Q: The target is the DUF3783 domain-containing protein from Pectinatus.

Target sequence: MDKRKEEKILLYNFSDEEYLNQISGIFKALRIQVVILKPEDYCQKIGYLLKLPGFSVVERDEDKDFDFNHEVLVFYNIKNKRLDEVLKKLRNADIEIIYKAVVTPLNRFWSLERLCLSIQKEHGYILEQKSKNE

Starting binder sequence: SLVSKIVYELLVVVAKSLAGDKEVSDETFEAEAIKLLVMHDVDLEEEIVKESRDFVKTLLEELRKQ

This is the structural model for those sequences.
């Protein structure tokens, strides 16, 4: 069984179509499934967006909106050597996506909104620590 | 070491959060460690990944003895 068919990358908040196509092309050349998320997907669990068994759709509150102004990459089921290759290809193409996460057995139960906010919090912590050490 | 001090500090935080739940599998803590390496743009070369995984596993074992 070809395990690479189960590799996925979720792309969220890519507003520039040419940029989205460039990045998606890199992943597709590595035979990784690209999943383009919609703005309204913020309320869905990561496991649902990945189409994992045991995850159901969450009813969206139509009066709520999630305004997150950062491009996000979420990596699923990609082994370390291949993931390193993905990250190196992005760097070699001068693509800098700051907000990245890896799906874990814990965070697949989080909503996309919660995951995005968690990444933002971690990035803020990183910036704070770099300013203290530099 | 091959991993920066900041990343090690975050791995300690992860290990402490997971130590309270003995049902958390080795797969889960290894996945959380890889997540942090990716978030900090640390290369996922074999030696770096092994060092980070071994660090978290050793720390978890020590924390669970307390």
């Amino acid at each position: 069984m070809d395990k690479r068919k189960e590799e996925k990358i979720l792309l969220y908040n890519f507003s520039d179509e040419e940029y989205l196509n460039q990045i998606s092309g890199i992943f597709k050349a590595l035979r990784i499934q690209v999943v383009i998320l919609k703005p309204e997907d913020y309320c869905q669990k990561i496991g649902y967006l990945l189409k994992l068994p045991g995850f159901s759709v969450v009813e969206r509150d139509e009066d709520k909106d999630f305004d997150f102004n950062h491009e996000v990459l979420v990596f699923y089921n990609i082994k370390n050597k291949r993931l390193d290759e993905v990250l190196k290809k992005l760097r070699n193409a001068d693509i800098e996506i700051i907000y990245k996460a890896v799906v874990t057995p814990l965070n697949r139960f989080w909503s996309l909104e919660r995951l995005c906010l968690s990444i933002q919090k971690e990035h803020g912590y990183i910036l704070e620590q770099k300013s203290k050490n530099e | 070491s091959l991993v920066s001090k900041i990343v090690y500090e975050l791995l300690v935080v992860v290990a402490k959060s997971l130590a309270g739940d003995k049902e958390v599998s080795d797969e889960t803590f290894e996945a959380e460690a890889i997540k942090l390496l990716v978030m900090h743009d640390v290369d996922l070369e074999e030696e770096i990944v092994k060092e980070s995984r071994d660090f978290v596993k050793t720390l978890l074992e020590e924390l669970r003895k307390q």

A: All structures and outcomes here are computed predictions, untested by experiment.

Q: Binder residue L10 rests against target Y125. Is the L10R variant worse at binding than the starting design?

A: No, it is predicted to be far better, and becomes the running best. Arginine keeps the Y125 contact and adds a salt bridge to target E122, which binder L36 and H40 now also reach. Its long, positive side chain probably suits an aromatic ring with an acid beside it.

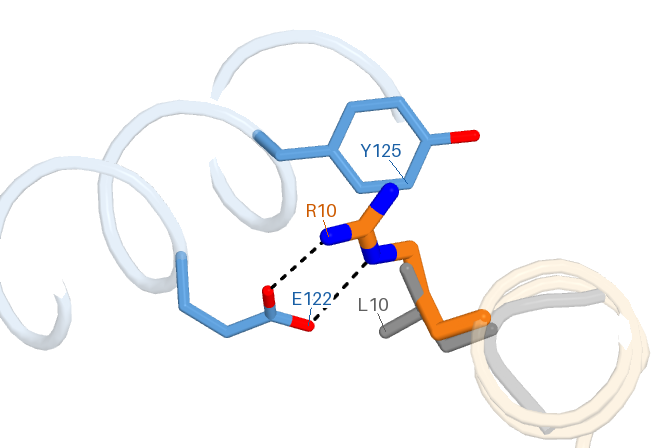
L10R beside target E122 and Y125, with the old side chain gray, the new one orange and target residues blue. These views use one predicted model apiece and draw its polar contacts as dashes; the text counts only contacts that most of the models share.

Q: Binder A31 touches target T104, E32 hydrogen-bonds to it and touches target L106, and D43 pairs with target R91 near D84. Any binding penalty from A31G/E32T/D43H?

A: Yes, a large predicted penalty. G31 and T32 only graze T104, and H43 meets R91 without a salt bridge. Thinner contact and glycine's tendency to loosen a helix may both contribute.

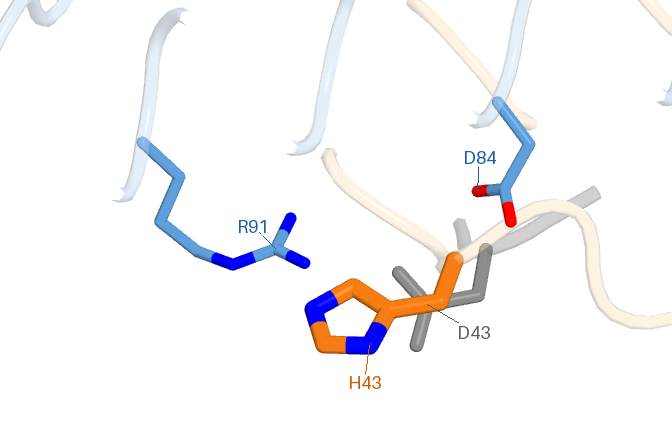
D43H with target D84 and R91.

Q: Binder I6 lies against target Y125 and Q129, while H40 hydrogen-bonds to target E122 and touches I126. I6Y/H40V: good idea or bad idea for binding?

A: Bad idea; predicted binding drops sharply. Y6 contacts target I126 and Q129, and V40 keeps only I126. Lost contact with E122 could matter, as could tyrosine's bulk.

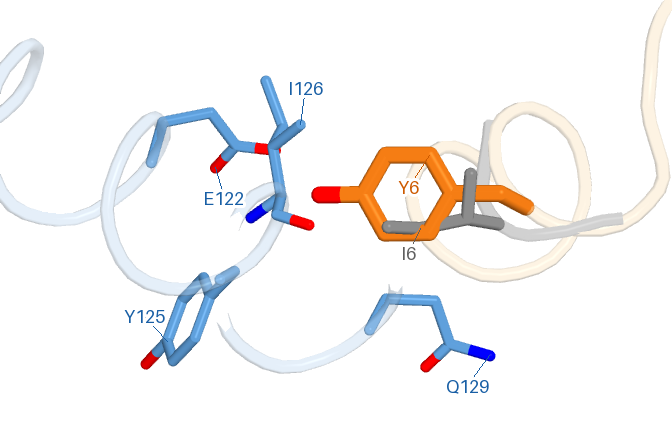
I6Y with target E122, Y125, I126 and Q129.

Q: Binder E9 has no steady partner, and I34 touches target N80. Is E9M/I34S worse at binding than the running best?

A: Yes, it is predicted to be far worse. The binder cannot be placed reliably, so there are no contacts to explain why. Serine may offer too little packing or helix support.

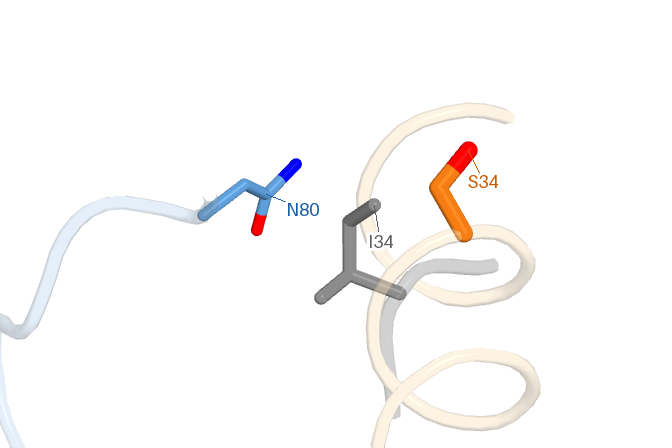
I34S with target N80.

Q: Binder A31, H40 and D43 still engage target T104, E122 and R91, respectively. Any penalty from A31I/H40L/D43S?

A: Yes, a heavy one in the prediction. I31 extends to target P105, but L40 loses E122, and S43 gives up R91 and just brushes target D84. The polar losses plausibly outweigh any added packing.

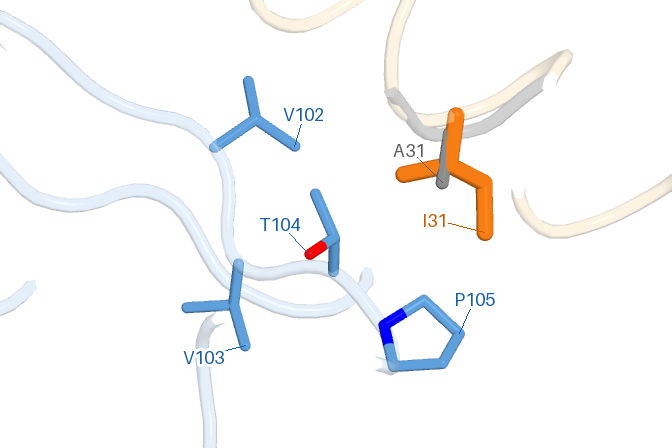
A31I with target V102, V103, T104 and P105.

Q: And H40L alone, where the binder's second helix meets target E122 and I126: good idea or bad?

A: Bad idea; modelled binding drops, though less than with the triple mutation. Leucine retains I126 but cannot hydrogen-bond to E122. That loss, or the fit of a branched side chain, may be responsible.

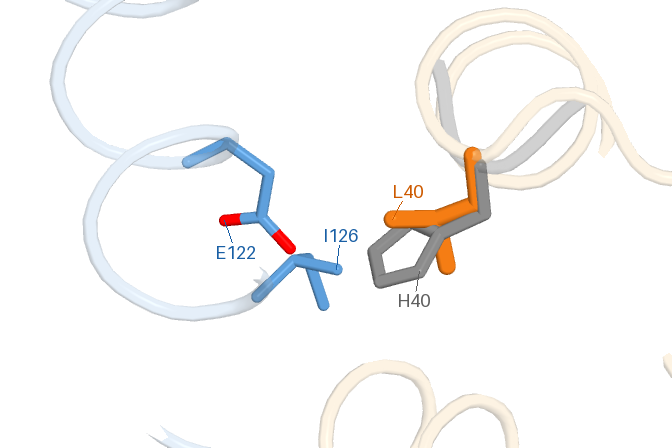
H40L with target E122 and I126.

Q: Binder K35 lies on target V102 and T104, while F55, in the third helix, has no lasting target contact. Is K35N/F55I worse at binding?

A: No, it is predicted to be better, and both mutations carry forward. N35 keeps those contacts and hydrogen-bonds to the backbone of V102, while binder V38 and M39 reach target A101. A short amide seems suited to this target strand, although I55 may contribute too.

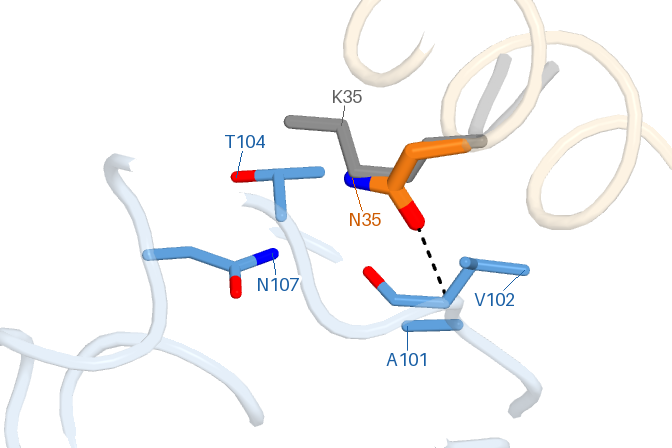
K35N with target A101, V102, T104 and N107.

Q: Next to binder N35 and its bond to target V102, L36 leans on target E122. Any binding penalty from N35D/L36E?

A: Yes, a large one is predicted. D35 keeps the backbone bond, but E36 puts a negative charge beside E122, and the contacts with target A101 disappear. Repulsion is a likely cause, perhaps along with the cost of partly burying aspartate.

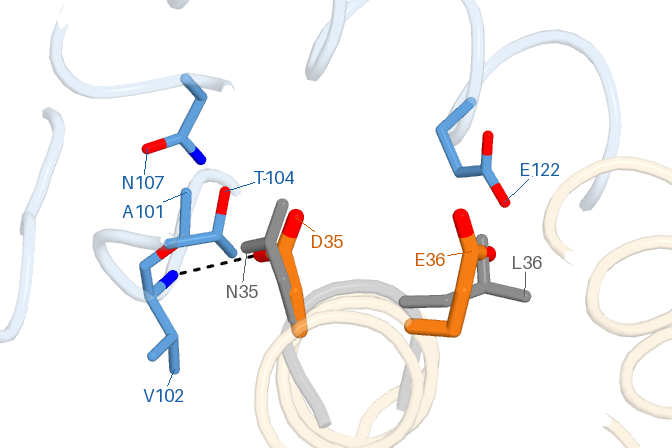
N35D/L36E with target A101, V102, T104, N107 and E122.

Q: Binder I6 touches target Y125 and Q129, E32 bonds to target T104, and I34 meets target N80. I6L/E32K/I34V: good idea or bad?

A: Neither, really. Predicted binding holds steady, and the running best stays. L6 adds target I126, V34 makes only faint contact, and K32 lies against target T104 and L106 without the hydrogen bond. That bond may be dispensable when a long side chain preserves the packing.

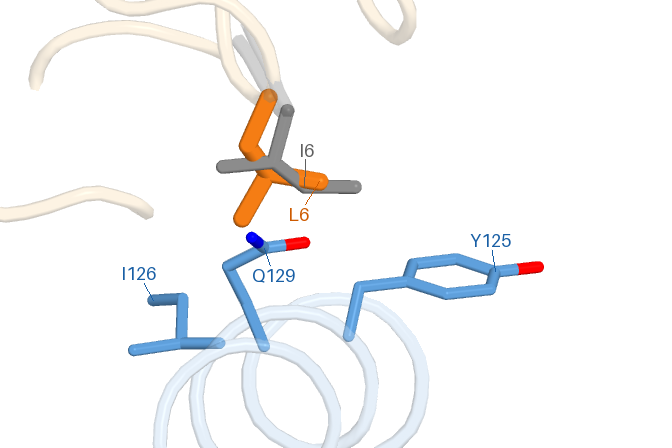
I6L with target Y125, I126 and Q129.

Q: Binder I34 touches target N80, whereas loop residue D21 and third-helix L59 have no steady partners. Is D21V/I34K/L59S worse at binding?

A: No, it is predicted to be better, and becomes the running best. K34 hydrogen-bonds to target N80 and the backbone of I78, and touches V102. Binder E30 also bonds to N80, and V21 grazes target L106. Lysine's reach and polar tip plausibly help, but its effect is not isolated.

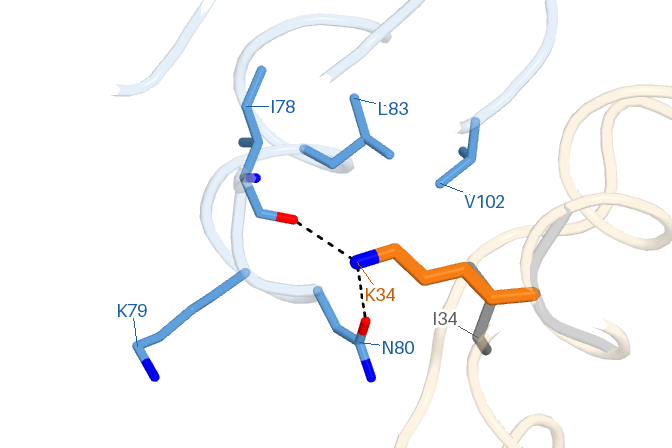
I34K with target I78, K79, N80, L83 and V102.

Q: Binder E32 bonds to target T104, D43 pairs with target R91, and V49 skims target N80. Any penalty from E32I/D43L/V49K?

A: Yes, a severe predicted penalty. No dependable binding arrangement emerges, so the cause is uncertain. Replacing two interface acids with hydrophobic residues may leave their polar partners unsatisfied.

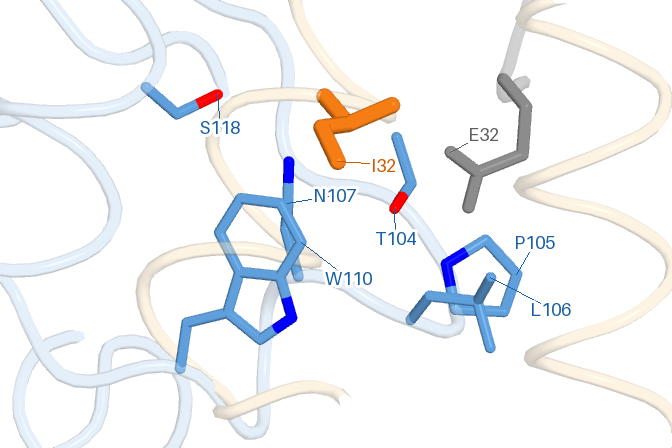
E32I overlaid on the earlier design's pose, with target T104, P105, L106, N107, W110 and S118.

Q: Binder V21 only brushes target L106. V21A: good idea or bad?

A: Neither; expected affinity is about the same, and V21 stays. Alanine has no steady contact, suggesting that this loop position adds little. The salt bridge from binder D43 to target R91 also vanishes without evident cost.

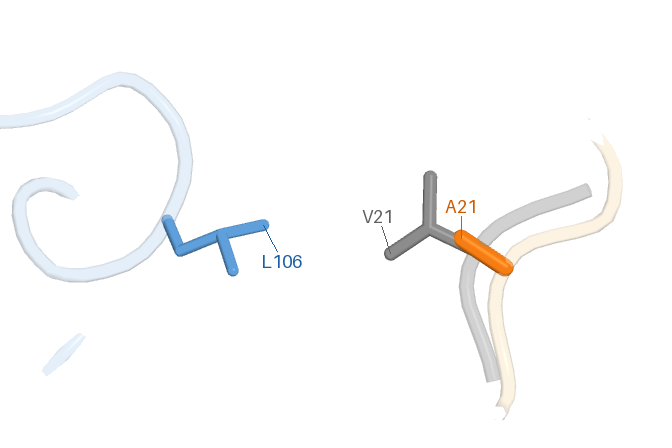
V21A with target L106.

Q: Binder I6 now touches just target Q129. Is I6D worse at binding than the running best?

A: No, it is predicted to be equivalent, and is not kept. Aspartate retains Q129 and hydrogen-bonds to target N133. A bond so near the target's end may be too exposed to water to add much.

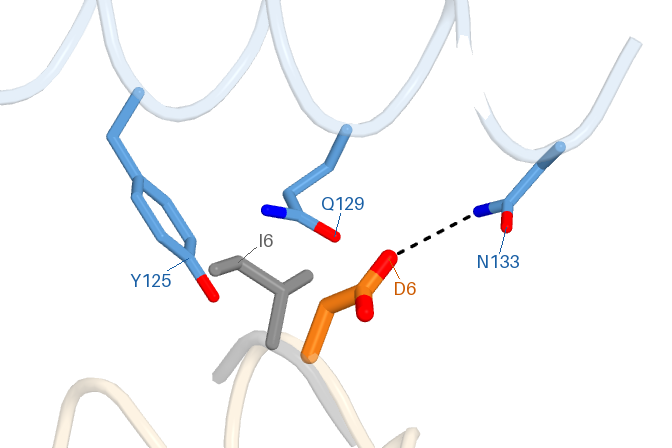
I6D with target Y125, Q129 and N133.

Q: Binder A31 touches target T104, K34 bonds to target I78 and N80, and D43 pairs with target R91. Any penalty from A31I/K34M/D43P?

A: None predicted, and no bonus either, so the running best stands. M34 touches N80 without hydrogen bonds and P43 loses R91, while I31 gains target P105 and binder E32 bonds to the backbone of target L106. Either gains offset losses, or those lost bonds matter little.

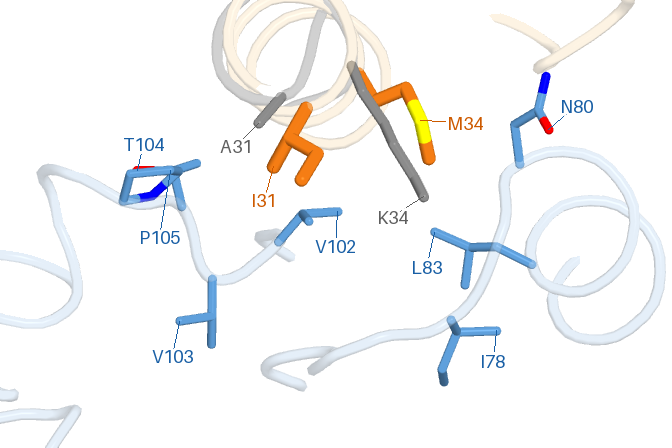
A31I/K34M with target I78, N80, L83, V102, V103, T104 and P105.

Q: Back at binder I6, against target Q129, is I6H a good idea or a bad one?

A: Neither, really. Computed binding holds steady, and I6 remains. Histidine hydrogen-bonds to Q129 and the backbone of target Y125, again suggesting that extra bonds at this edge earn little.

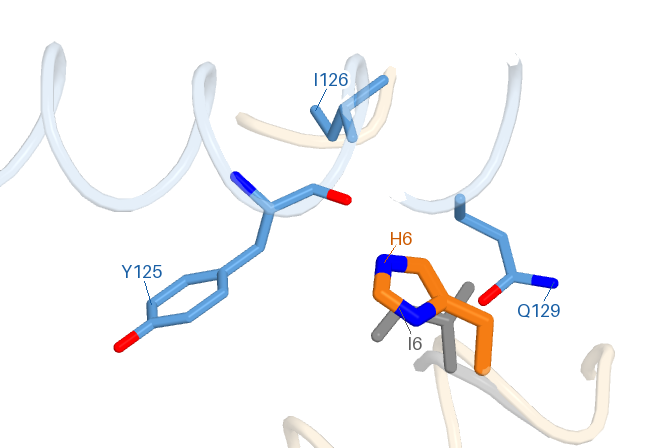
I6H with target Y125, I126 and Q129.

Q: Binder F29 has no regular target contact, E30 bonds to target N80, and H40 bonds to target E122. Is F29Y/E30K/H40M worse at binding?

A: No, the prediction is equivalent, and nothing carries forward from this round. Y29 and K30 have no steady partners, and M40 touches only target I126, while binder R10 gains a hydrogen bond to target Y125. Histidine's bond thus seems replaceable: flexible methionine may fit better than leucine, or the other changes may compensate.

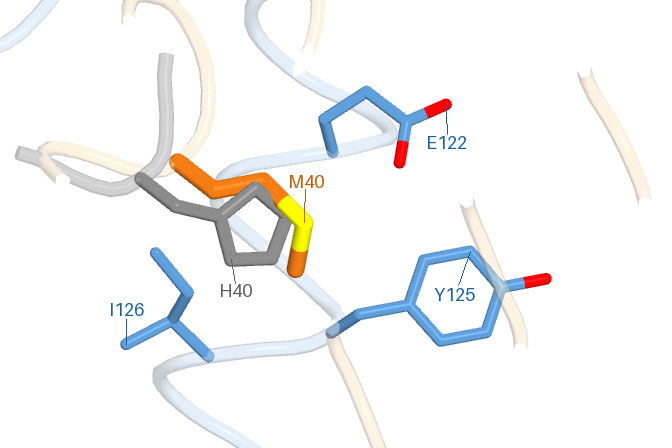
H40M with target E122, Y125 and I126.

Q: Binder D43 pairs with target R91 but sits near the like charge of target D84. Any penalty from D43E?

A: None, and no predicted bonus either, so D43 stays. Glutamate keeps the salt bridge and avoids D84, while binder E30 loses its bond to target N80. The nearby negative charge is probably a minor burden.

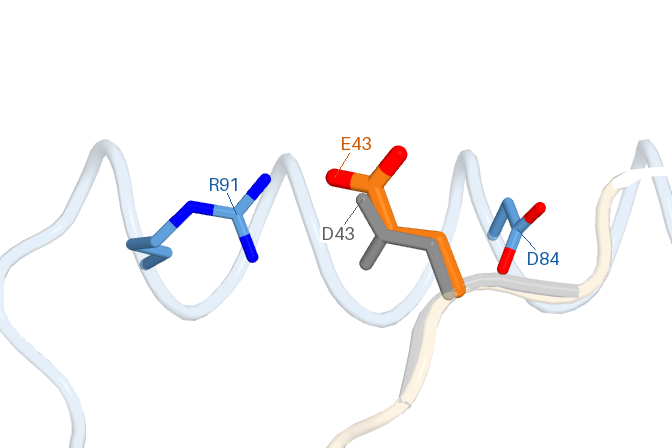
D43E with target D84 and R91.

Q: Binder S17, in the first helix, has no steady partner, and D43 faces target D84 and R91. S17W/D43Y: good idea or bad?

A: Bad idea; predicted binding falls steeply. The binder shifts, with Y43 now against target H123 and I126, and binder R10 no longer packed against target E122 and Y125. W17 finds no lasting contact. One or both bulky rings may be hard to accommodate in the earlier arrangement.

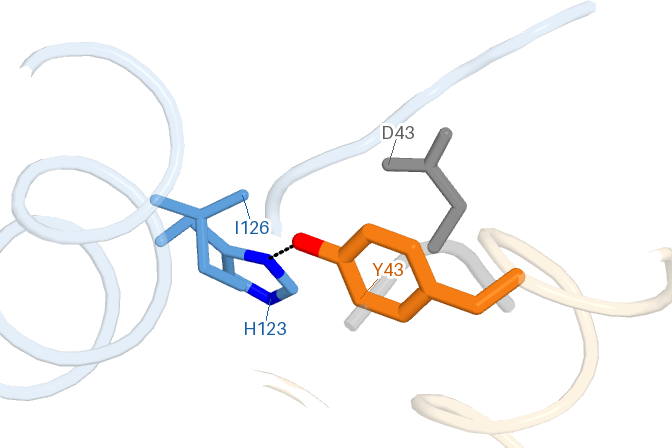
D43Y with target H123 and I126, the earlier binder overlaid on the variant's pose.

Q: Binder R10 and H40 both engage target E122, and V38 nestles against target F75, K100 and V102. Is R10S/V38S/H40Y worse at binding?

A: Yes, it is predicted to be far worse. The modelled complex is too uncertain for its contacts to be read. Removing a salt bridge and a hydrophobic anchor together is a plausible cause, though tyrosine's bulk could also matter.

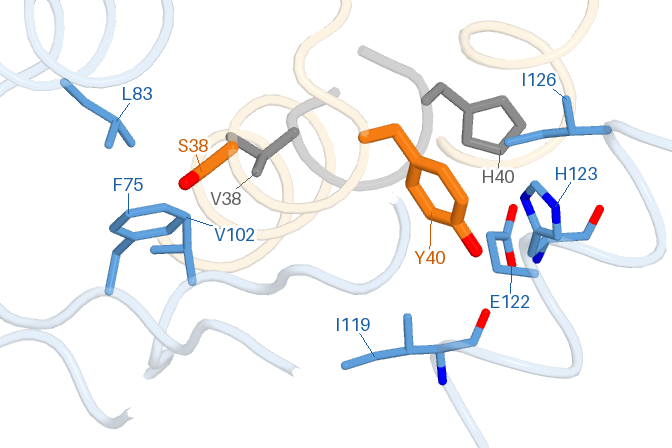
V38S/H40Y overlaid on the earlier design's pose, with target F75, L83, V102, I119, E122, H123 and I126.

Q: Which design comes out best overall?

A: The one carrying L10R/D21V/I34K/K35N/F55I/L59S. It is predicted to bind far better than the start, with a confidently modelled interface.

Its sequence: SLVSKIVYERLVVVAKSLAGVKEVSDETFEAEAKNLLVMHDVDLEEEIVKESRDIVKTSLEELRKQ

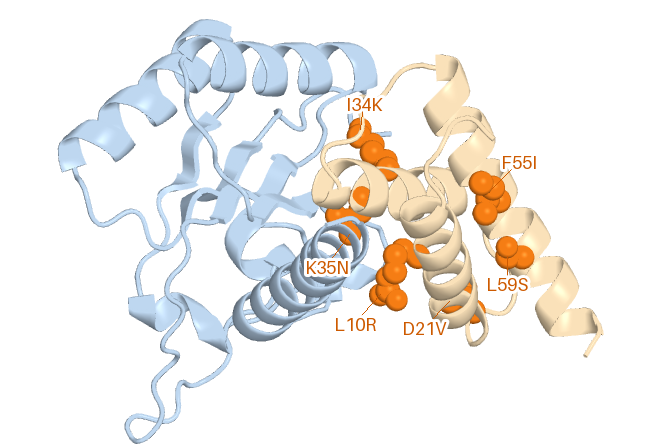
The final complex, with the target pale blue, the binder pale orange and side chains that differ from the start as orange spheres.

Q: What does this target want from a binder?

A: Most clearly, the predictions favor arginine at binder position 10, pairing with target E122 and lying against Y125. It is the only gain traced to a single mutation.

The binder's second helix carries most of the interface. There the predictions favor a neutral amide at 35 for the backbone of target V102, and a long side chain at 34 beside target N80, though both come with other mutations. Histidine suits position 40, with methionine tolerated in combination. Hydrophobic binder residues V38, M39 and L44 cover target F75, I119 and L83, respectively, but none is tested alone. Position 32 seems to need enough length to span target T104 and L106.

There is more freedom at binder position 6, which accepts aspartate or histidine, and at 21, which accepts alanine. Position 43 takes either acid, or proline in combination, so its salt bridge appears optional, although every other replacement there belongs to a variant predicted to bind far worse.

The predictions disfavor leucine at binder position 40. Less certainly, since these mutations come in groups, they argue against an acid at 36 beside target E122, shrinking 31 and 32, serine at 34 or 38, and bulky rings at 17 and 43.